Reading a mixed surface: single edits to a minibinder for a fungal Ecp2-domain protein

The target is an Ecp2 effector protein domain-containing protein from Hypocreomycetidae, and the binder is a minibinder of 65 residues. The site poses a mixed chemical problem. Exposed aromatic and other nonpolar side chains call for greasy partners, while nearby acidic residues call for positive charge. Between them run stretches of backbone whose polar groups can take hydrogen bonds. A binder has to answer all of these at once, from one helix and the strands beside it. The structures and the outcomes below were all computed by a model; nothing was measured in a laboratory.

Target sequence: MQLSSFTTTLALAATALASPACNKPNPNPNPSPSPNGVSGKDTNGSIFMFGDLGNCRSAFRDHGACGLSTYFKDIDPDKLSLVALPSGIFDPHGQAQNNKLCGKVITMTYNGVSKQAVVADENKSSEQSIDMCLDMWEAFGGRDGDGTLLKGIEWSIAA

Starting binder sequence: QEVVEVEEIEFNKDAGILIERYDDGTYKALLTYLDPEGREQKVPLYFNTEEILRRQVEKLANIFQ

A model of the two together, with the target as the first chain:
């Protein structure tokens, strides 16, 4: 299961060097998602819990479907934000802590801003969106107390 | 603005949410739960519409149940 989202940036460089061989110049300097990765676009983003960032992070880390605090000890939960993926994205990859997306880094892009987070939980609600804590929400232009969905998130998770 | 409706939902023995609907259609709520050290946490929440309220309550219920 691999990233398929387009975090595409127009490469400036063309191929000034049409070297035959193997050339395969890669004129795009941005890291691209692996062709075998998991990715998507036009995904809704939502705030999981307003207010204190610590409460939201604790809920995801300690109560999320991935059981990060128990099963993913190599992840520094203070380094990256935590998110929940909607069931439509999460469920095909396994159950609970055995889901292959658990603990992986997701790159999310919205309105020209790209941010990374760790997959901590599954959003089982009828509103199938990527749930965020306040830090990521505000980085994408959301406001505390305002639950209006962010529409059009592009995202990718590397293989 | 004045409270016109009150709703209380228990998620489990240690977690619940008290919701107040105001006459202007907005909501205030207080989420109460125990942290891992057993201390009671009270989180004030604000919702502009019933639609947003119900989405967030559903998500909160899922994590505490």
């Amino acid at each position: 299961m691999q990233l398929s989202s387009f975090t595409t940036t127009l490469a400036l460089a063309a191929t000034a060097l049409a070297s035959p061989a193997c050339n395969k110049p890669n004129p795009n300097p941005n890291p691209s998602p692996s062709p075998n990765g998991v990715s998507g676009k036009d995904t809704n983003g939502s705030i999981f819990m307003f207010g204190d960032l610590g409460n939201c992070r604790s809920a995801f880390r300690d109560h999320g479907a991935c059981g990060l605090s128990t099963y993913f000890k190599d992840i520094d939960p203070d380094k990256l934000s935590l998110v929940a993926l909607p069931s439509g994205i999460f469920d095909p990859h396994g159950q609970a802590q055995n889901n292959k997306l658990c603990g992986k880094v997701i790159t999310m892009t919205y309105n020209g801003v790209s941010k990374q987070a760790v997959v901590a939980d599954e959003n089982k609600s009828s509103e199938q969106s990527i749930d965020m804590c306040l830090d990521m929400w505000e980085a994408f232009g959301g406001r505390d107390g305002d639950g209006t969905l962010l529409k059009g998130i592009e995202w990718s998770i590397a293989a | 603005q004045e409270v016109v409706e009150v709703e209380e939902i228990e998620f489990n023995k240690d977690a619940g949410i008290l919701i107040e609907r105001y006459d202007d259609g907005t909501y205030k709520a207080l989420l109460t739960y125990l942290d891992p050290e057993g201390r009671e946490q009270k989180v004030p929440l604000y919702f502009n519409t019933e639609e947003i309220l119900r989405r967030q309550v559903e998500k909160l219920a899922n994590i505490f149940q």

In the starting design, the helix laid Ile52, Arg55, Gln56, Glu58, Lys59 and Ile63 across the target, while Tyr33, Val43 and Phe47 reached it from the strands. Each design below carried one edit to the baseline, meaning the best design so far.

The first design carried p.Ile63Met, near the end of the binder's helix. It was predicted to bind far better and became the baseline. Ile63 had packed against the target's Phe48, Ala59 and His63; Met63 kept those contacts and added Phe60. A longer, flexible nonpolar side chain probably suits this greasy pocket. Elsewhere, binder Tyr46 gained packing on Gly51, while Lys59 lost its salt bridge with Glu127.

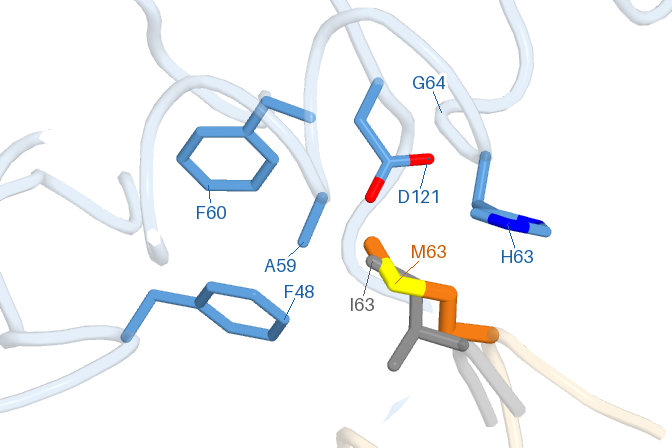
Close-up of p.Ile63Met, with the old side chain in gray, the new one in orange and the target's residues, including Phe48, Ala59, Phe60 and His63, in blue. Dashes in these pictures mark polar contacts in a single prediction; a bond that most other predictions lack is treated as absent in the text.

Next came p.Tyr46Ser, on the binder's fourth strand. Predicted affinity was far lower, so the baseline stayed as it was. Tyr46 had packed on the target's Phe50, Gly51 and Asp144, with hydrogen bonds to Asp144 and to the backbone of Gly51. Ser46 made no lasting contact with the target. Serine is probably too small to replace either the aromatic surface or the polar reach of tyrosine, and new contacts from Val43 and Gln56 to Met49 did not make up for it.

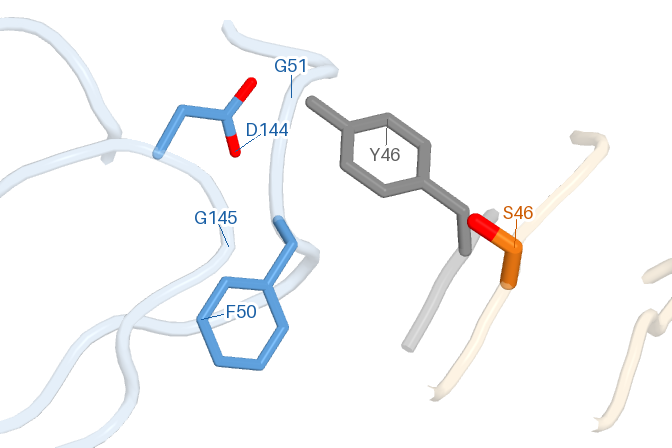
Close-up of p.Tyr46Ser with the target's Phe50, Gly51, Asp144 and Gly145.

The edit p.Leu34Lys fell on the third strand. This design ranked lower, and the baseline was kept. Residue 34 bonds to the target's His63 through its own backbone, and that hydrogen bond survived the edit. The losses lay elsewhere: Tyr46 no longer packed on Gly51, nor Leu60 on Phe48, and Lys59 exchanged a hydrogen bond to Ser46 for one to the backbone of Ile47. The contacts do not show why a lysine here would cause this.

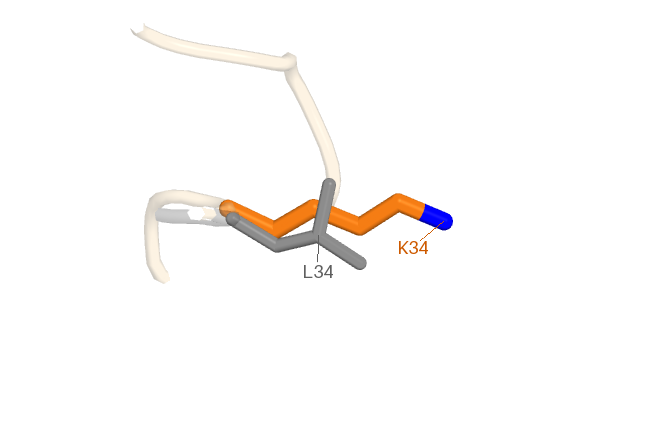
Close-up of p.Leu34Lys, where no target residue is close enough to be drawn.

In the middle of the helix, p.Gln56Leu was tried. The design ranked about level with the baseline, which was not replaced. Gln56 had used its side chain to hydrogen-bond the backbone of the target's Phe48; Leu56 packed on Phe48 instead. Nonpolar packing probably offset the lost hydrogen bond. Lys59 also lost its hydrogen bond to Ser46, while Asn62 began to pack on Lys124.

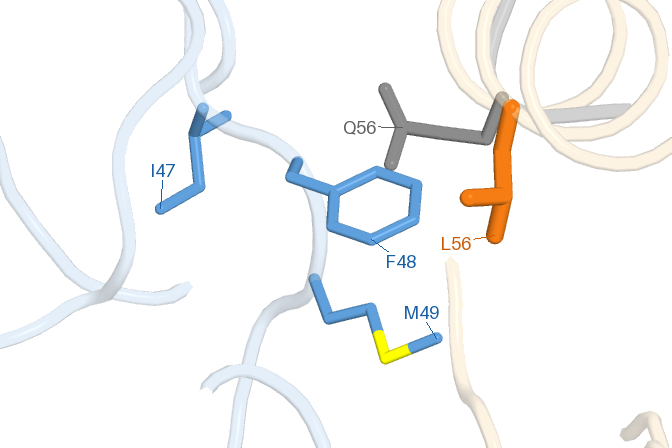
Close-up of p.Gln56Leu with the target's Ile47, Phe48 and Met49.

One position back along the helix, the edit was p.Arg55Gln. It was predicted to bind far worse and was not carried forward. Arg55 had formed a salt bridge with the target's Glu127, whereas Gln55 held no steady contact. Glutamine is polar but uncharged, so the loss of charge pairing is the likely reason. Lys59 also switched its hydrogen bond from Ser46 to the backbone of Ile47.

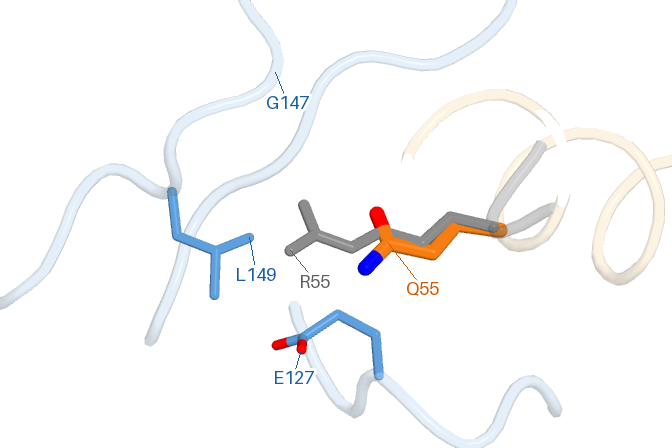
Close-up of p.Arg55Gln with the target's Glu127, Gly147 and Leu149.

The edit p.Ile52Met lay near the start of the helix. Predicted affinity was higher, and this design became the baseline. Both side chains packed on the target's Phe50 and Gly147, so the list of partners does not explain the gain; methionine's greater length and flexibility may let it fit them better. Around it, Asn62 gained packing on Lys124, Leu60 lost its packing on Phe48, and Lys59 again moved its hydrogen bond from Ser46 to the backbone of Ile47.

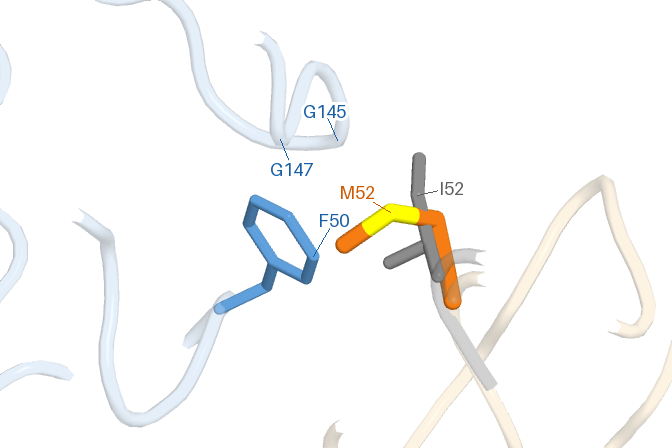
Close-up of p.Ile52Met with the target's Phe50, Gly145 and Gly147.

Further along the helix, p.Leu60Tyr was introduced. The design ranked higher and took over as the baseline. Leu60 had only grazed the target's Phe48 and Met49. Tyr60 packed on both, and its side chain hydrogen-bonded the backbone of Phe48. A larger aromatic ring with a polar group plausibly serves this spot better, since it can offer both kinds of contact. Val43 also gained packing on Met49, and Gln56 a hydrogen bond to the backbone of Ile47, while Asn62 lost its packing on Lys124.

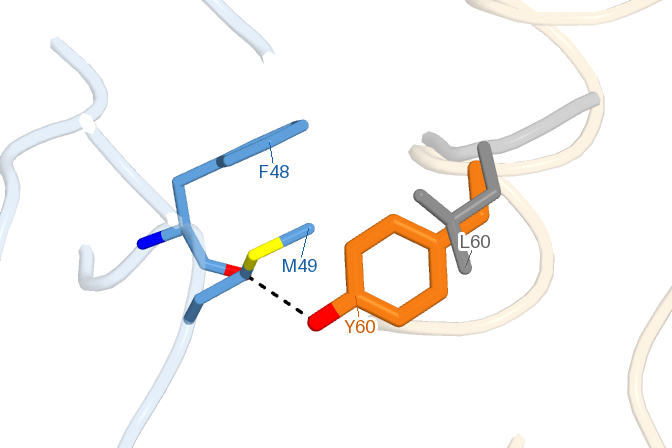
Close-up of p.Leu60Tyr with the target's Phe48 and Met49.

Position 56 was then revisited with p.Gln56Val. This design was predicted to bind worse, and the baseline held. Gln56 now hydrogen-bonded the backbone of both Ile47 and Phe48 on the target; Val56 made only slight contact with either. Valine cannot form those side-chain hydrogen bonds, and it is shorter than leucine, which had packed on Phe48 in the earlier design. That may be why leucine held level there and valine did not.

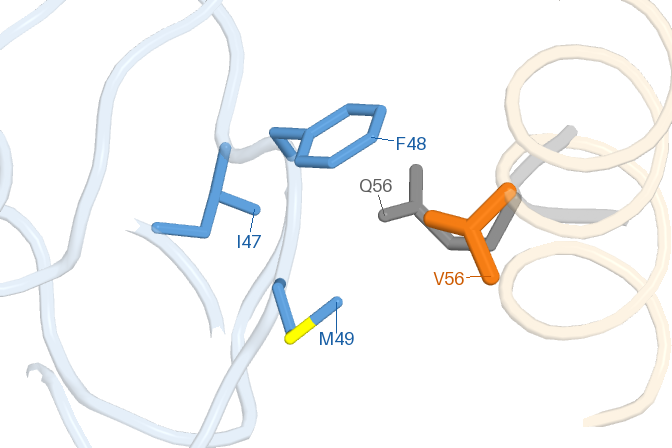
Close-up of p.Gln56Val with the target's Ile47, Phe48 and Met49.

At another helix position, p.Lys59Arg exchanged one positive charge for another. Predicted affinity was essentially unchanged, and the baseline was retained. Lys59 had bridged the target's Glu127 and Asp131, packed on Phe48 and Asp131, and hydrogen-bonded Ser46 and the backbone of Ile47. Arg59 kept Phe48 and Asp131 but traded the rest for a salt bridge with Asp121 and contacts with Asn123. The retained charge probably explains the balance, as this part of the target is rich in acids.

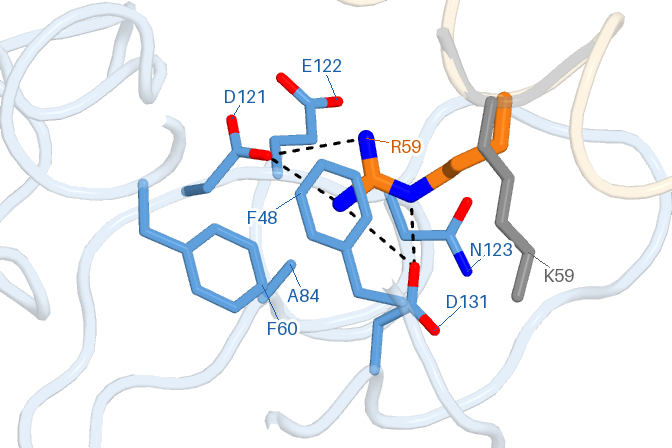
Close-up of p.Lys59Arg with the target's Phe48, Asp121, Asn123 and Asp131 among the residues drawn.

On the third strand, the edit was p.Asp35Ile. The design ranked lower and was set aside. Asp35 had sat at the margin, lightly touching the target's Asp62 and His63; Ile35 lightly touched only His63. Binder Gln41 even gained a hydrogen bond to Asn55. Contacts this slight do not account for the drop.

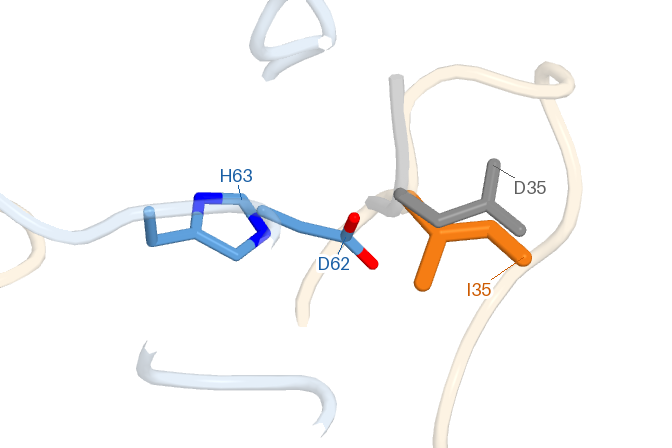
Close-up of p.Asp35Ile, with the old binder laid onto the new pose, and the target's Asp62 and His63.

Toward the end of the helix came p.Asn62Asp. It was predicted to bind about as well as the baseline, which stayed in place. Asn62 had brushed the target's Lys124 and Ser125, while Asp62 of the binder hydrogen-bonded the backbone of Ser125. Lys59 lost its hydrogen bond to the backbone of Ile47, which may have cancelled that small gain.

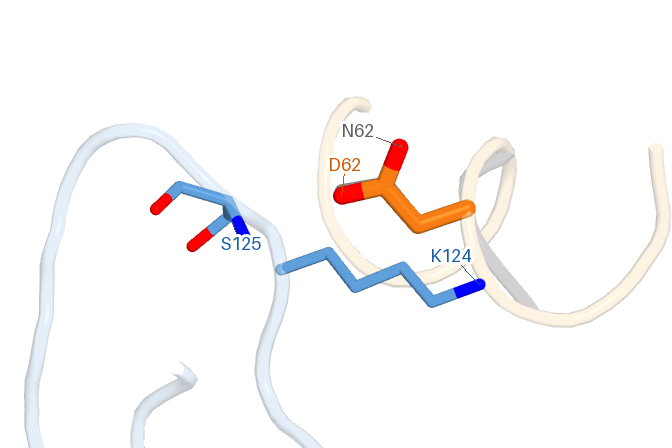
Close-up of p.Asn62Asp with the target's Lys124 and Ser125.

The loop after the fourth strand received p.Asn48Tyr. Predicted affinity was lower, so the edit was dropped. The Asn48 side chain had hydrogen-bonded the backbone of the target's Gly145; Tyr48 packed on Gly145 and Asp146 instead. The bulky ring apparently did not repay the lost hydrogen bond. Lys59 also gave up its hydrogen bond to the backbone of Ile47.

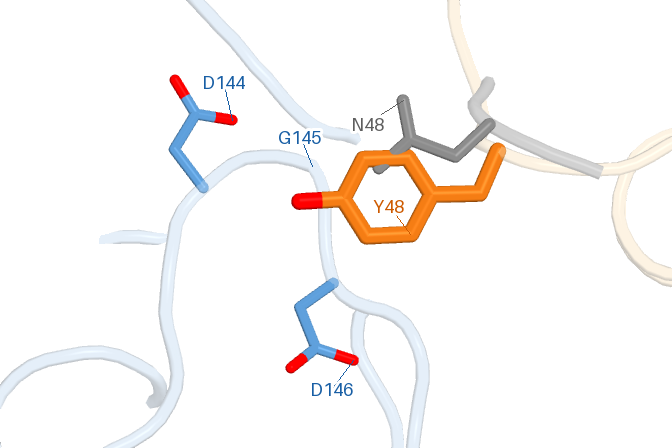
Close-up of p.Asn48Tyr with the target's Asp144, Gly145 and Asp146.

The edit p.Leu31Ala shortened a nonpolar side chain on the third strand. This design ranked far lower, and the baseline stood. Leu31 had made only marginal contact with the target's Met49, yet with Ala31 the model could not place the binder with confidence. So large an effect from so slight a contact hints that leucine may support the binder's own fold, though the contacts cannot confirm it.

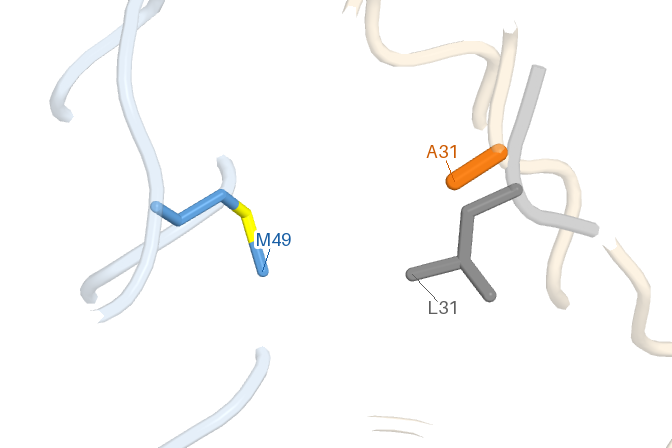
Close-up of p.Leu31Ala with the target's Met49.

Near the helix's end, p.Phe64His was tested. It ranked level with the baseline and was not adopted. Phe64 and His64 both packed on the target's His63. Both are aromatic, which probably explains why the exchange mattered so little.

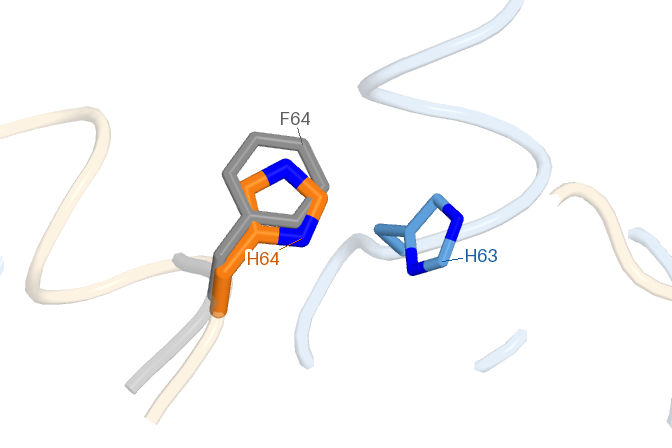
Close-up of p.Phe64His with the target's His63.

On the fourth strand, the edit was p.Pro44Val. Predicted binding was about the same, and the baseline was unchanged. Pro44 had barely met the target's Asn55, and Val44 did not hold even that. Val43 lost packing on Met49 and Tyr46 on Phe50, so why the prediction held steady is not clear from the contacts.

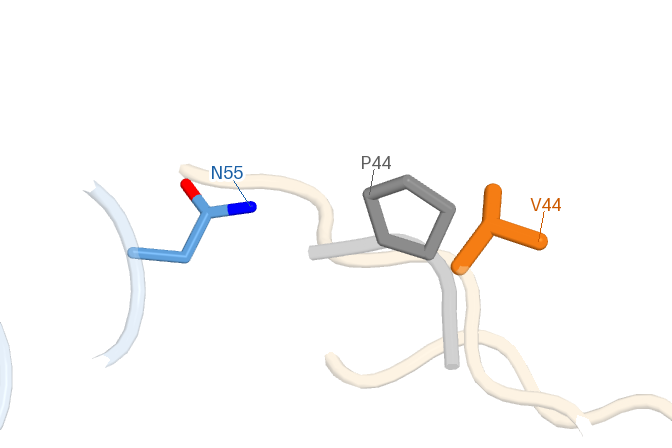
Close-up of p.Pro44Val with the target's Asn55.

Position 52, by now a methionine, was edited again with p.Met52Lys. The design was predicted to bind far worse and was rejected. Met52 had packed on the target's Phe50 and Gly147. Lys52 instead formed a salt bridge with Glu127 and a hydrogen bond to the backbone of Ile47, and the whole binder shifted, losing contacts from Tyr33 and Leu34 to His63. A charged side chain probably suits the nonpolar spot by Phe50 poorly, even with an acid in reach.

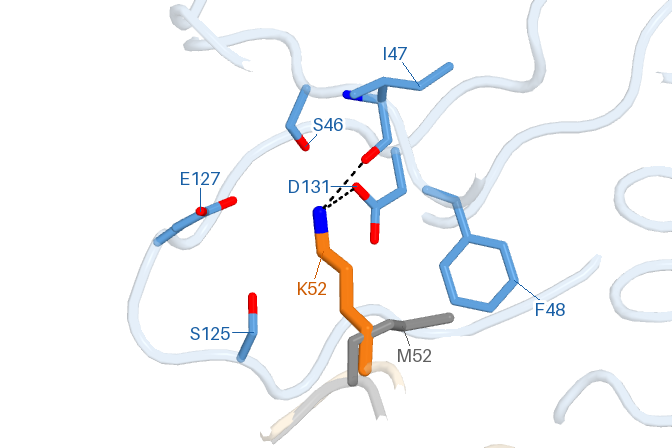
Close-up of p.Met52Lys, with the old binder laid onto the new pose, and the target's Ile47, Glu127 and other nearby residues.

The best design overall therefore carried p.Ile63Met, p.Ile52Met and p.Leu60Tyr, and was predicted to bind far better than the starting one.

Final binder sequence: QEVVEVEEIEFNKDAGILIERYDDGTYKALLTYLDPEGREQKVPLYFNTEEMLRRQVEKYANMFQ

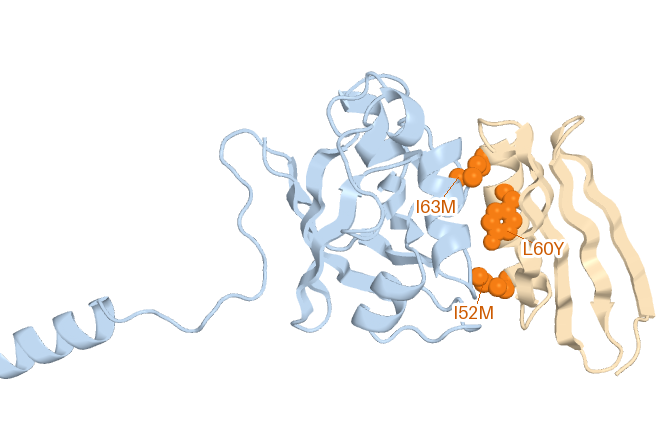
The whole final complex, with the target in pale blue, the binder in pale orange and the side chains that differ from the start as orange spheres.

What does this target want from a binder? The predictions favor flexible nonpolar side chains at positions 52 and 63, where methionine ranked above isoleucine against Phe50 and Gly147 and around Phe48, Ala59, Phe60 and His63. They favor tyrosine at 60, beside Phe48 and Met49, and at 46, beside Phe50, Gly51 and Asp144. Positive charge belongs at 55, facing Glu127, and at 59, where lysine and arginine served equally well near the acids. Position 56 should either hydrogen-bond the backbone of Ile47 and Phe48 or pack well on Phe48; valine did neither. Asparagine is preferred at 48, by Gly145. Leucine at 31 and 34 and aspartate at 35 are best left alone, though the contacts do not fully say why. Positions 44, 62 and 64 tolerated the single edit tried at each. Above all, the predictions advise against shrinking Tyr46, removing the charge at 55, or placing a charge at 52.